Q: The target is bacterial trigger factor, with this sequence: MQIIDEEVKKTLEIFKVLELKPAQTKEHVEKLKNVLLMDMVAEAFAEKGQMVENASFTQDDIEDFLTDNYDEAEIAEILSRVSRDVVVEYFSKTLKGASDDVIERVNAILTSKFE

The starting antibody Fv is: VH: EVQLVESGGGLVQPGGSLRLSCAASGFDLILFPFHWVRQAPGKGLEWVASINPSDGSTYYADSVKGRFTISADTSKNTAYLQMNSLRAEDTAVYYCARGRSPSSRSSLYYWGQGTLVTVSS VL: DIQMTQSPSSLSASVGDRVTITCRASQSLVNIQAWYQQKPGKAPKLLIYSTQYLASGVPSRFSGSRSGTDFTLTISSLQPEDFATYYCQQYDDSDLFTFGQGTKVEIK

Modelled complex:
Amino acid sequence: MQIIDEEVKKTLEIFKVLELKPAQTKEHVEKLKNVLLMDMVAEAFAEKGQMVENASFTQDDIEDFLTDNYDEAEIAEILSRVSRDVVVEYFSKTLKGASDDVIERVNAILTSKFE
Amino acid sequence: EVQLVESGGGLVQPGGSLRLSCAASGFDLILFPFHWVRQAPGKGLEWVASINPSDGSTYYADSVKGRFTISADTSKNTAYLQMNSLRAEDTAVYYCARGRSPSSRSSLYYWGQGTLVTVSS
Amino acid sequence: DIQMTQSPSSLSASVGDRVTITCRASQSLVNIQAWYQQKPGKAPKLLIYSTQYLASGVPSRFSGSRSGTDFTLTISSLQPEDFATYYCQQYDDSDLFTFGQGTKVEIK
């Protein structure tokens, strides 16, 4: 599933600032995607008063659940709500110990305007 | 509907102990980070402790480390704060709070009503 | 350790005024900053998370912004129900939560 929103675009810009090797970039993309998908399912179940306790679901299972229950615009809205804090928290961990210059460049990207 | 209800506050002597409870409803506690935040009378907010029940990670403010223990009983959908060796400066309203989502620990989206702990001789 | 210096400590304003509250972080951190409103006898309520995003149900007259290590809460047109104390909060994976000391907003 290819979902693009403003927070995901910011993530891609941040990876450029970090000048990661391709293998490192791929690793970060997979970790962030897994966290985002898990939180999207939790957000969706919260609307119905249900919670997913077991993290045994594969990414494909989660993606199938979302596409089976929501259209593309609804999935994009769920992603937008989830990514606003998940992305920032992800980079807070990843950038622990980074220089002030790197932190400021990342912060400028994270706080850039979107509609 | 997400609800958090604290209980167990009261009057205790210095050096005493209390156990606070935070009963959660409308969600499964195992999936969300939980936090305790306190507010001394007429003062600002102070973070106390956090737990991530999914992996058992716990975190404490320096002011309470070694004296307070945060825990969760997922079968009762309840979080706890065990407070030992209490001091007058621990007098506060204690709030439990939950993050927005399972991976979100950075903001306190849902709050209980608070429970008052008074430590006085 | 991160310190959050919030200013002013109190202010008086009239209904309809633009109100600005500032919180300064002692170090550069990834921008995980929140604002809370608290009325007497009540629990705090989240207004802004991740520096600039409104929490659910928060009126659009509230906004959050950043310039370097300065974070700002703005109320574009103060309403009678905005009469409260406001707290900033920074999150860091090492220090966890750090709150500012609060700003009491009183209606003139």

A: All structures and binding outcomes here are predictions, with no affinity measurements behind them.

Q: Numbering each chain sequentially, with H: for heavy, L: for light and no prefix for the target, what does L:Y53P do?

A: It is expected to reduce affinity. In CDR-L2, L:Y53 hydrogen bonds to E7 and K10 and rests against R84. Proline still meets R84, but has neither the reach nor the hydroxyl for those bonds. The heavy chain also loses the salt bridge from H:R100 to E43 and the bonds from H:S104 to D85 and E89, so the cost may extend beyond the mutated site. The starting design remains the baseline.

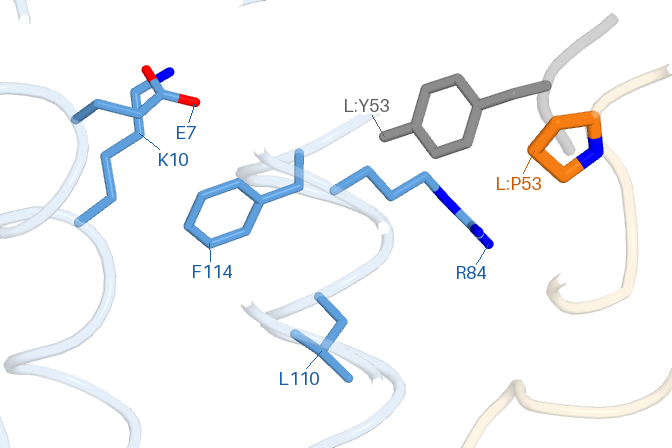
L:Y53P near E7, K10 and R84, with the old side chain in gray, the new one in orange and target residues in blue. These views use one predicted model apiece and draw its polar contacts as dashes; the text goes by what most predictions agree on, which may be fewer bonds.

Q: What about H:F27I/L:Y53I?

A: This pair is predicted to bind much more weakly, and is not kept. In CDR-H1, H:F27 only grazes M51, while isoleucine lies against G49. L:I53, like the proline, retains R84 but cannot hydrogen bond to E7 or K10. The antibody settles differently, and L:Y49 and L:S50 lose their hold on R84. Both substitutions at position 53 fit the idea that tyrosine's long, polar-tipped side chain is useful, though this step cannot divide the blame between its mutations.

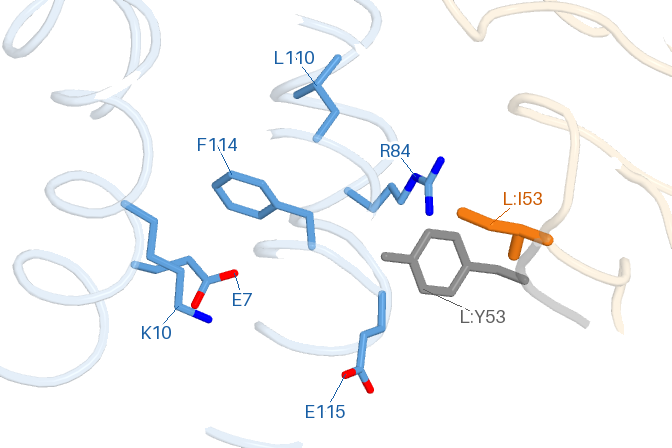
L:Y53I with E7, K10 and R84 among the surrounding target residues.

Q: How does H:R105K fare in CDR-H3?

A: Predicted affinity is essentially unchanged, so the baseline stays. H:R105 bonds to E89 through its backbone, which lysine does equally well. The lysine's positive charge sits near that of K93, with no evident net penalty. A contact made by the main chain probably leaves some freedom in the side chain.

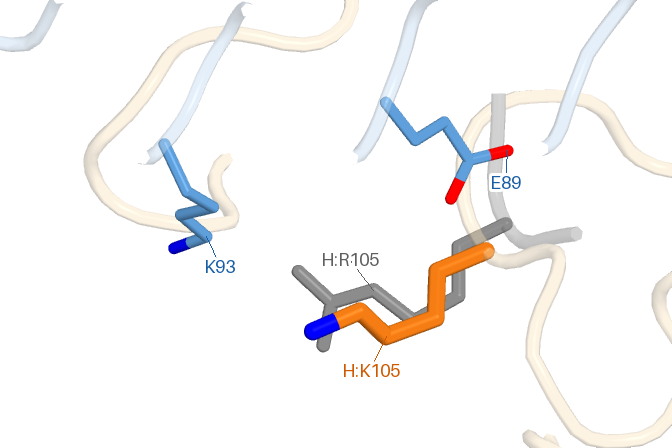
H:R105K beside E89 and K93.

Q: And L:N31T in CDR-L1?

A: The mutant is predicted to bind more weakly and is set aside. Threonine preserves both the backbone hydrogen bond and the close contact that asparagine makes with N107, and L:Y53 even picks up F114 and E115. The contacts do not explain this result.

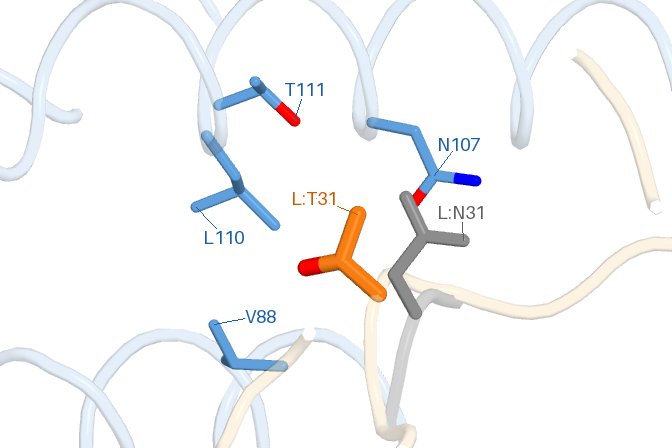
L:N31T near V88, N107, L110 and T111.

Q: What happens with H:F27L alone?

A: It is expected to reduce affinity, so phenylalanine stays. Leucine trades a faint touch on M51 for contact with A46, which hardly looks like a loss. One possibility is that the aromatic ring supports the shape of CDR-H1, a common role at this position in antibodies, and that this matters more than its contact with the target.

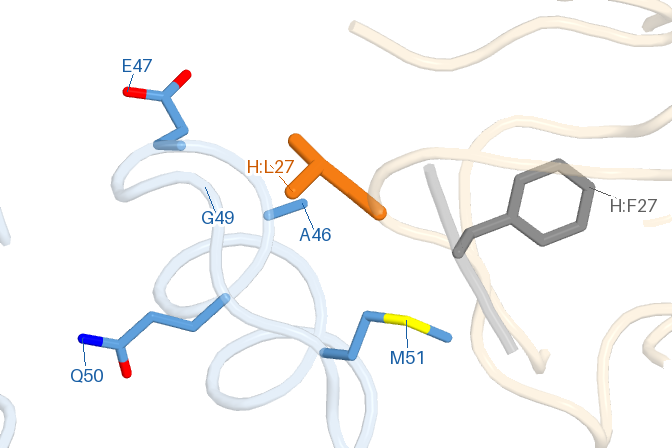
H:F27L near A46, G49 and M51.

Q: What does H:F27Y/H:R100V give?

A: A design predicted to bind more weakly, which leaves the baseline as it is. Tyrosine reaches A46, as leucine did. In CDR-H3, H:R100 forms salt bridges with E43 and D85 and hydrogen bonds to the backbone of R81, despite being near that residue's positive charge. Valine nestles against R81, V82 and D85 but can make none of those side-chain bonds, and H:S106 also lets go of E89. Removing a positive charge from this acidic patch is a plausible cause, although the tyrosine may contribute.

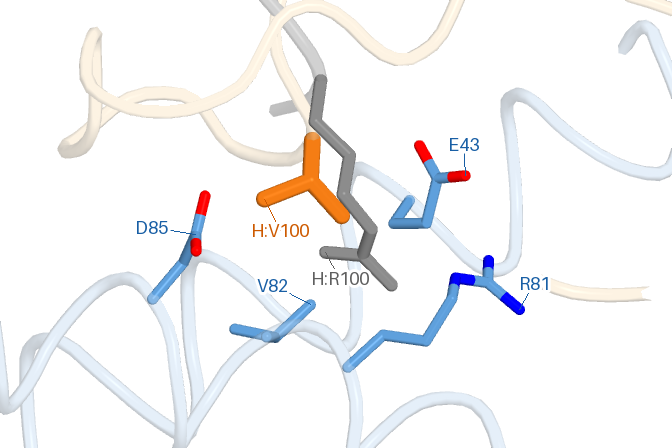
H:R100V among E43, R81, V82 and D85.

Q: What about its neighbor, with H:S101L?

A: This mutation is expected to enhance affinity, and it becomes part of the baseline. Serine offers a hydrogen bond to D39. Leucine gives that up and lies against D39, E43, V82 and D85, spanning two helical stretches of the target. Although these neighbors are mostly acidic, V82 and the carbon portions of the acidic side chains provide a surface for a nonpolar group. Filling that space appears to outweigh both the serine's bond and one lost between H:S104 and E89.

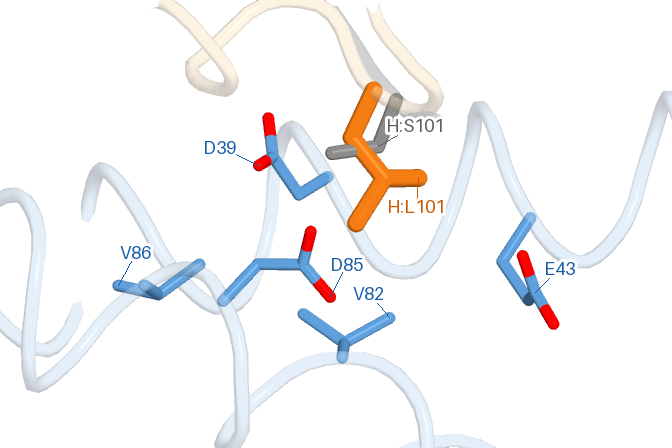
H:S101L among D39, E43, V82, D85 and V86.

Q: With H:L101 in place, what does H:D28T/L:A55P do?

A: The result is predicted to bind more tightly, and both mutations join the baseline. In CDR-H1, H:D28 pairs backbone to backbone with V52, in a target loop. Threonine hydrogen bonds to the backbone of Q50 and V52 and sits against M51 and V52. Its hydroxyl and methyl suit a loop that presents main-chain polar groups beside greasy side chains.

The antibody also repositions, bringing H:L31 against M38, A42 and A55, while the bonds from H:S104 to D85 and from L:L29 to N107 disappear. Position 55 of the light chain, in CDR-L2, has no lasting target contact as either alanine or proline. Threonine offers the more visible explanation, but proline could help by stiffening its loop, and neither is assessed alone.

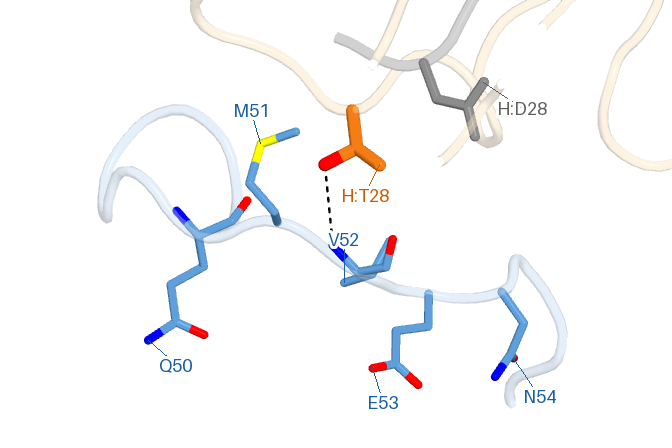
H:D28T beside the target loop from Q50 to N54.

Q: How does H:F32Y/H:L101P compare with that baseline?

A: It is expected to reduce affinity sharply, and is dropped. Tyrosine makes firmer contact with A42, which H:F32 in CDR-H1 only brushes. Proline at 101 keeps D39 and D85 but no longer reaches V82, and it restricts the CDR-H3 backbone. H:I30 also comes away from N54, and H:L31 from M38 and A55. Losing the leucine's nonpolar contact fits the earlier gain at that site, but either mutation could be disturbing the loops.

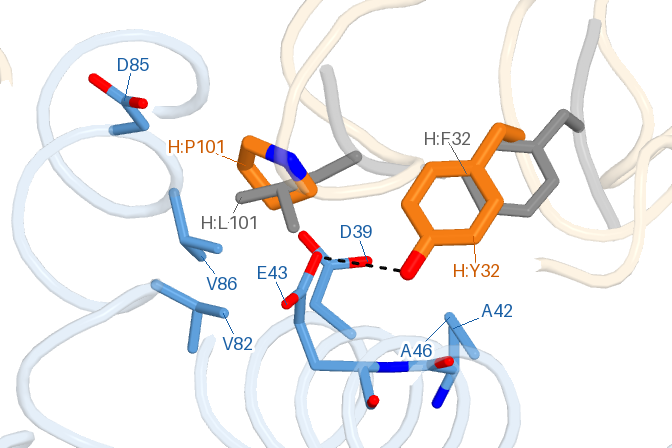
H:L101P and H:F32Y with D39, A42, V82 and D85 among the nearby target residues.

Q: What is the effect of L:I32V?

A: Binding is predicted to be weaker, so isoleucine is retained. This CDR-L1 residue touches S92, and the smaller valine touches both S92 and V88. However, the antibody sits differently, and the heavy chain loses contacts from H:T28 to V52, H:I30 to N54 and H:L31 to M38. The local gain seems to come at the expense of the fit at CDR-H1.

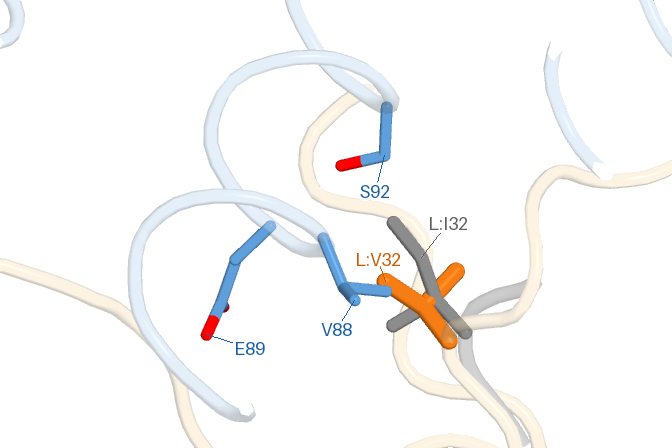
L:I32V near V88, E89 and S92, with the old binder superimposed on the new pose.

Q: And H:R100M/L:L54H?

A: These are expected to reduce affinity greatly, and neither is carried forward. Methionine is long but uncharged, and makes no persistent target contact where arginine holds D85 and the backbone of R81. In CDR-L2, the backbone hydrogen bond from L:L54 to R84 vanishes with histidine. The binding orientation changes too, and CDR-H1 again gives up contacts with V52, N54 and M38. Both replacements of H:R100 point toward keeping arginine, with the caveat that each comes with a second mutation.

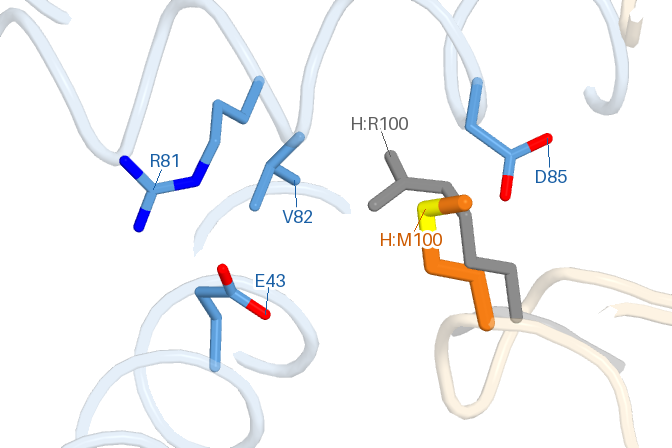
H:R100M near E43, R81, V82 and D85.

Q: What does H:F32L do by itself?

A: It is predicted to bind far more weakly, leaving the baseline unchanged. Phenylalanine has only a marginal contact with A42, and leucine has no stable contact at all. The larger change is next door, where H:L31 leaves M38 and A42 as the antibody moves. The ring probably helps hold CDR-H1 in position. If so, the earlier tyrosine either fits that role imperfectly or is outweighed by the accompanying proline.

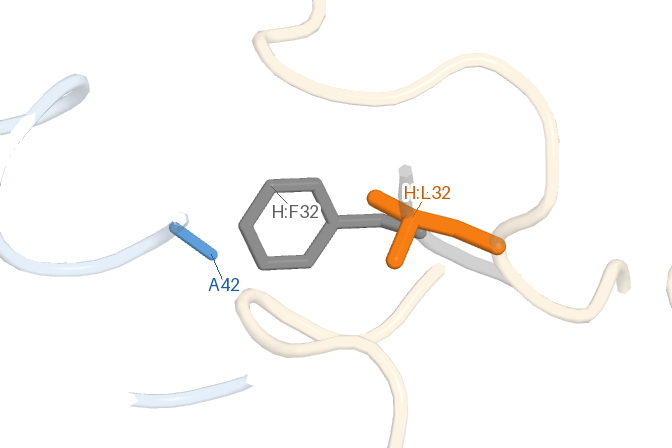
H:F32L beside A42.

Q: What about H:S103T in CDR-H3?

A: A large reduction in affinity is expected, so serine stays. H:S103 hydrogen bonds to D39 through both backbone and side chain. Threonine keeps these bonds and adds contact with V35 and D39, yet the antibody is displaced and CDR-H1 loses contacts with V52, N54 and M38. The extra methyl may be hard to accommodate without moving the whole binder.

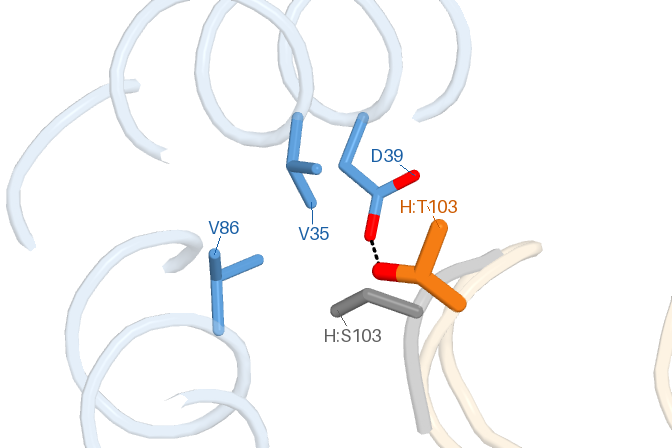
H:S103T near V35, D39 and V86.

Q: How does L:Q52Y turn out?

A: It is predicted to bind about as tightly as the baseline, and is not adopted. In CDR-L2, glutamine skims N107 and T111, and tyrosine skims only N107. The position seems too peripheral for the larger ring to matter.

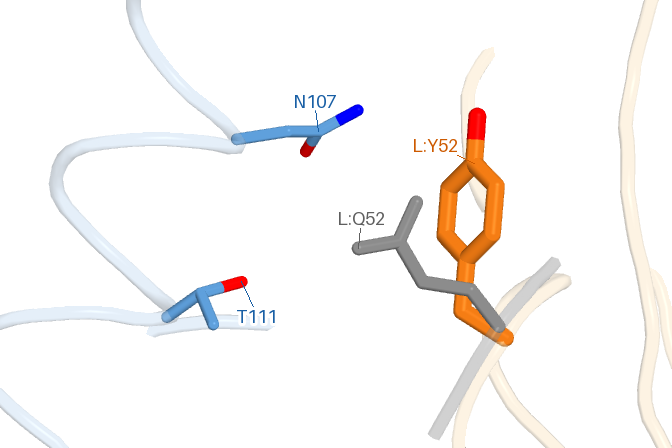
L:Q52Y near N107 and T111.

Q: Which design is best overall?

A: The one carrying H:D28T/H:S101L/L:A55P. It is predicted to bind much more tightly than the start, with a confidently modelled interface. Its sequence is: VH: EVQLVESGGGLVQPGGSLRLSCAASGFTLILFPFHWVRQAPGKGLEWVASINPSDGSTYYADSVKGRFTISADTSKNTAYLQMNSLRAEDTAVYYCARGRLPSSRSSLYYWGQGTLVTVSS VL: DIQMTQSPSSLSASVGDRVTITCRASQSLVNIQAWYQQKPGKAPKLLIYSTQYLPSGVPSRFSGSRSGTDFTLTISSLQPEDFATYYCQQYDDSDLFTFGQGTKVEIK

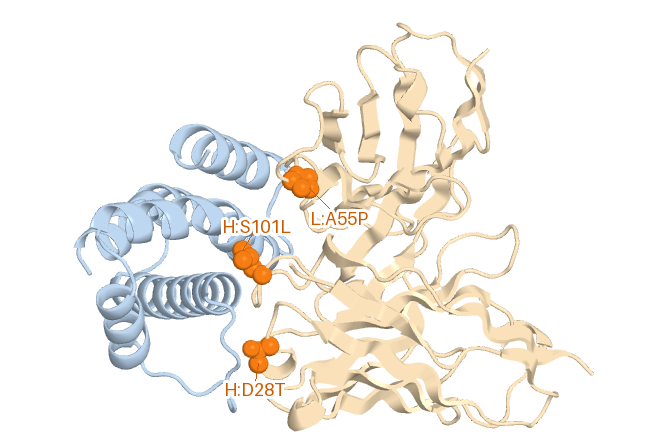
The whole final complex, with the target in pale blue, the binder in pale orange and side chains that differ from the start as orange spheres.

Q: What does this target want from a binder?

A: The predictions favor a CDR-H3 that combines charge, nonpolar bulk and small polar groups: arginine at H:100 for D85 and the R81 backbone, leucine at H:101 against V82, serine at H:103 for D39, and hydrogen bonds from H:R105 and H:S106 to E89. In CDR-H1, they favor threonine at H:28 along Q50 to V52, a gain seen together with L:P55, and retain the nonpolar H:L31 against M38, A42, V52 and A55. On the light chain, L:Y49, L:Y53 and the backbone of L:L54 engage the helix around R84, L:I32 meets S92, and L:R66 and L:D93 pair with the opposite charges of D100 and K96.

The predictions argue against swapping H:F27 or H:F32 for leucine, removing the tyrosine at L:53, shortening L:I32, or putting threonine at H:103 or L:31. Paired mutations also caution against an uncharged H:100 or a proline at H:101. An added local contact is a poor trade here when it pulls CDR-H1 away from M38, V52 and N54.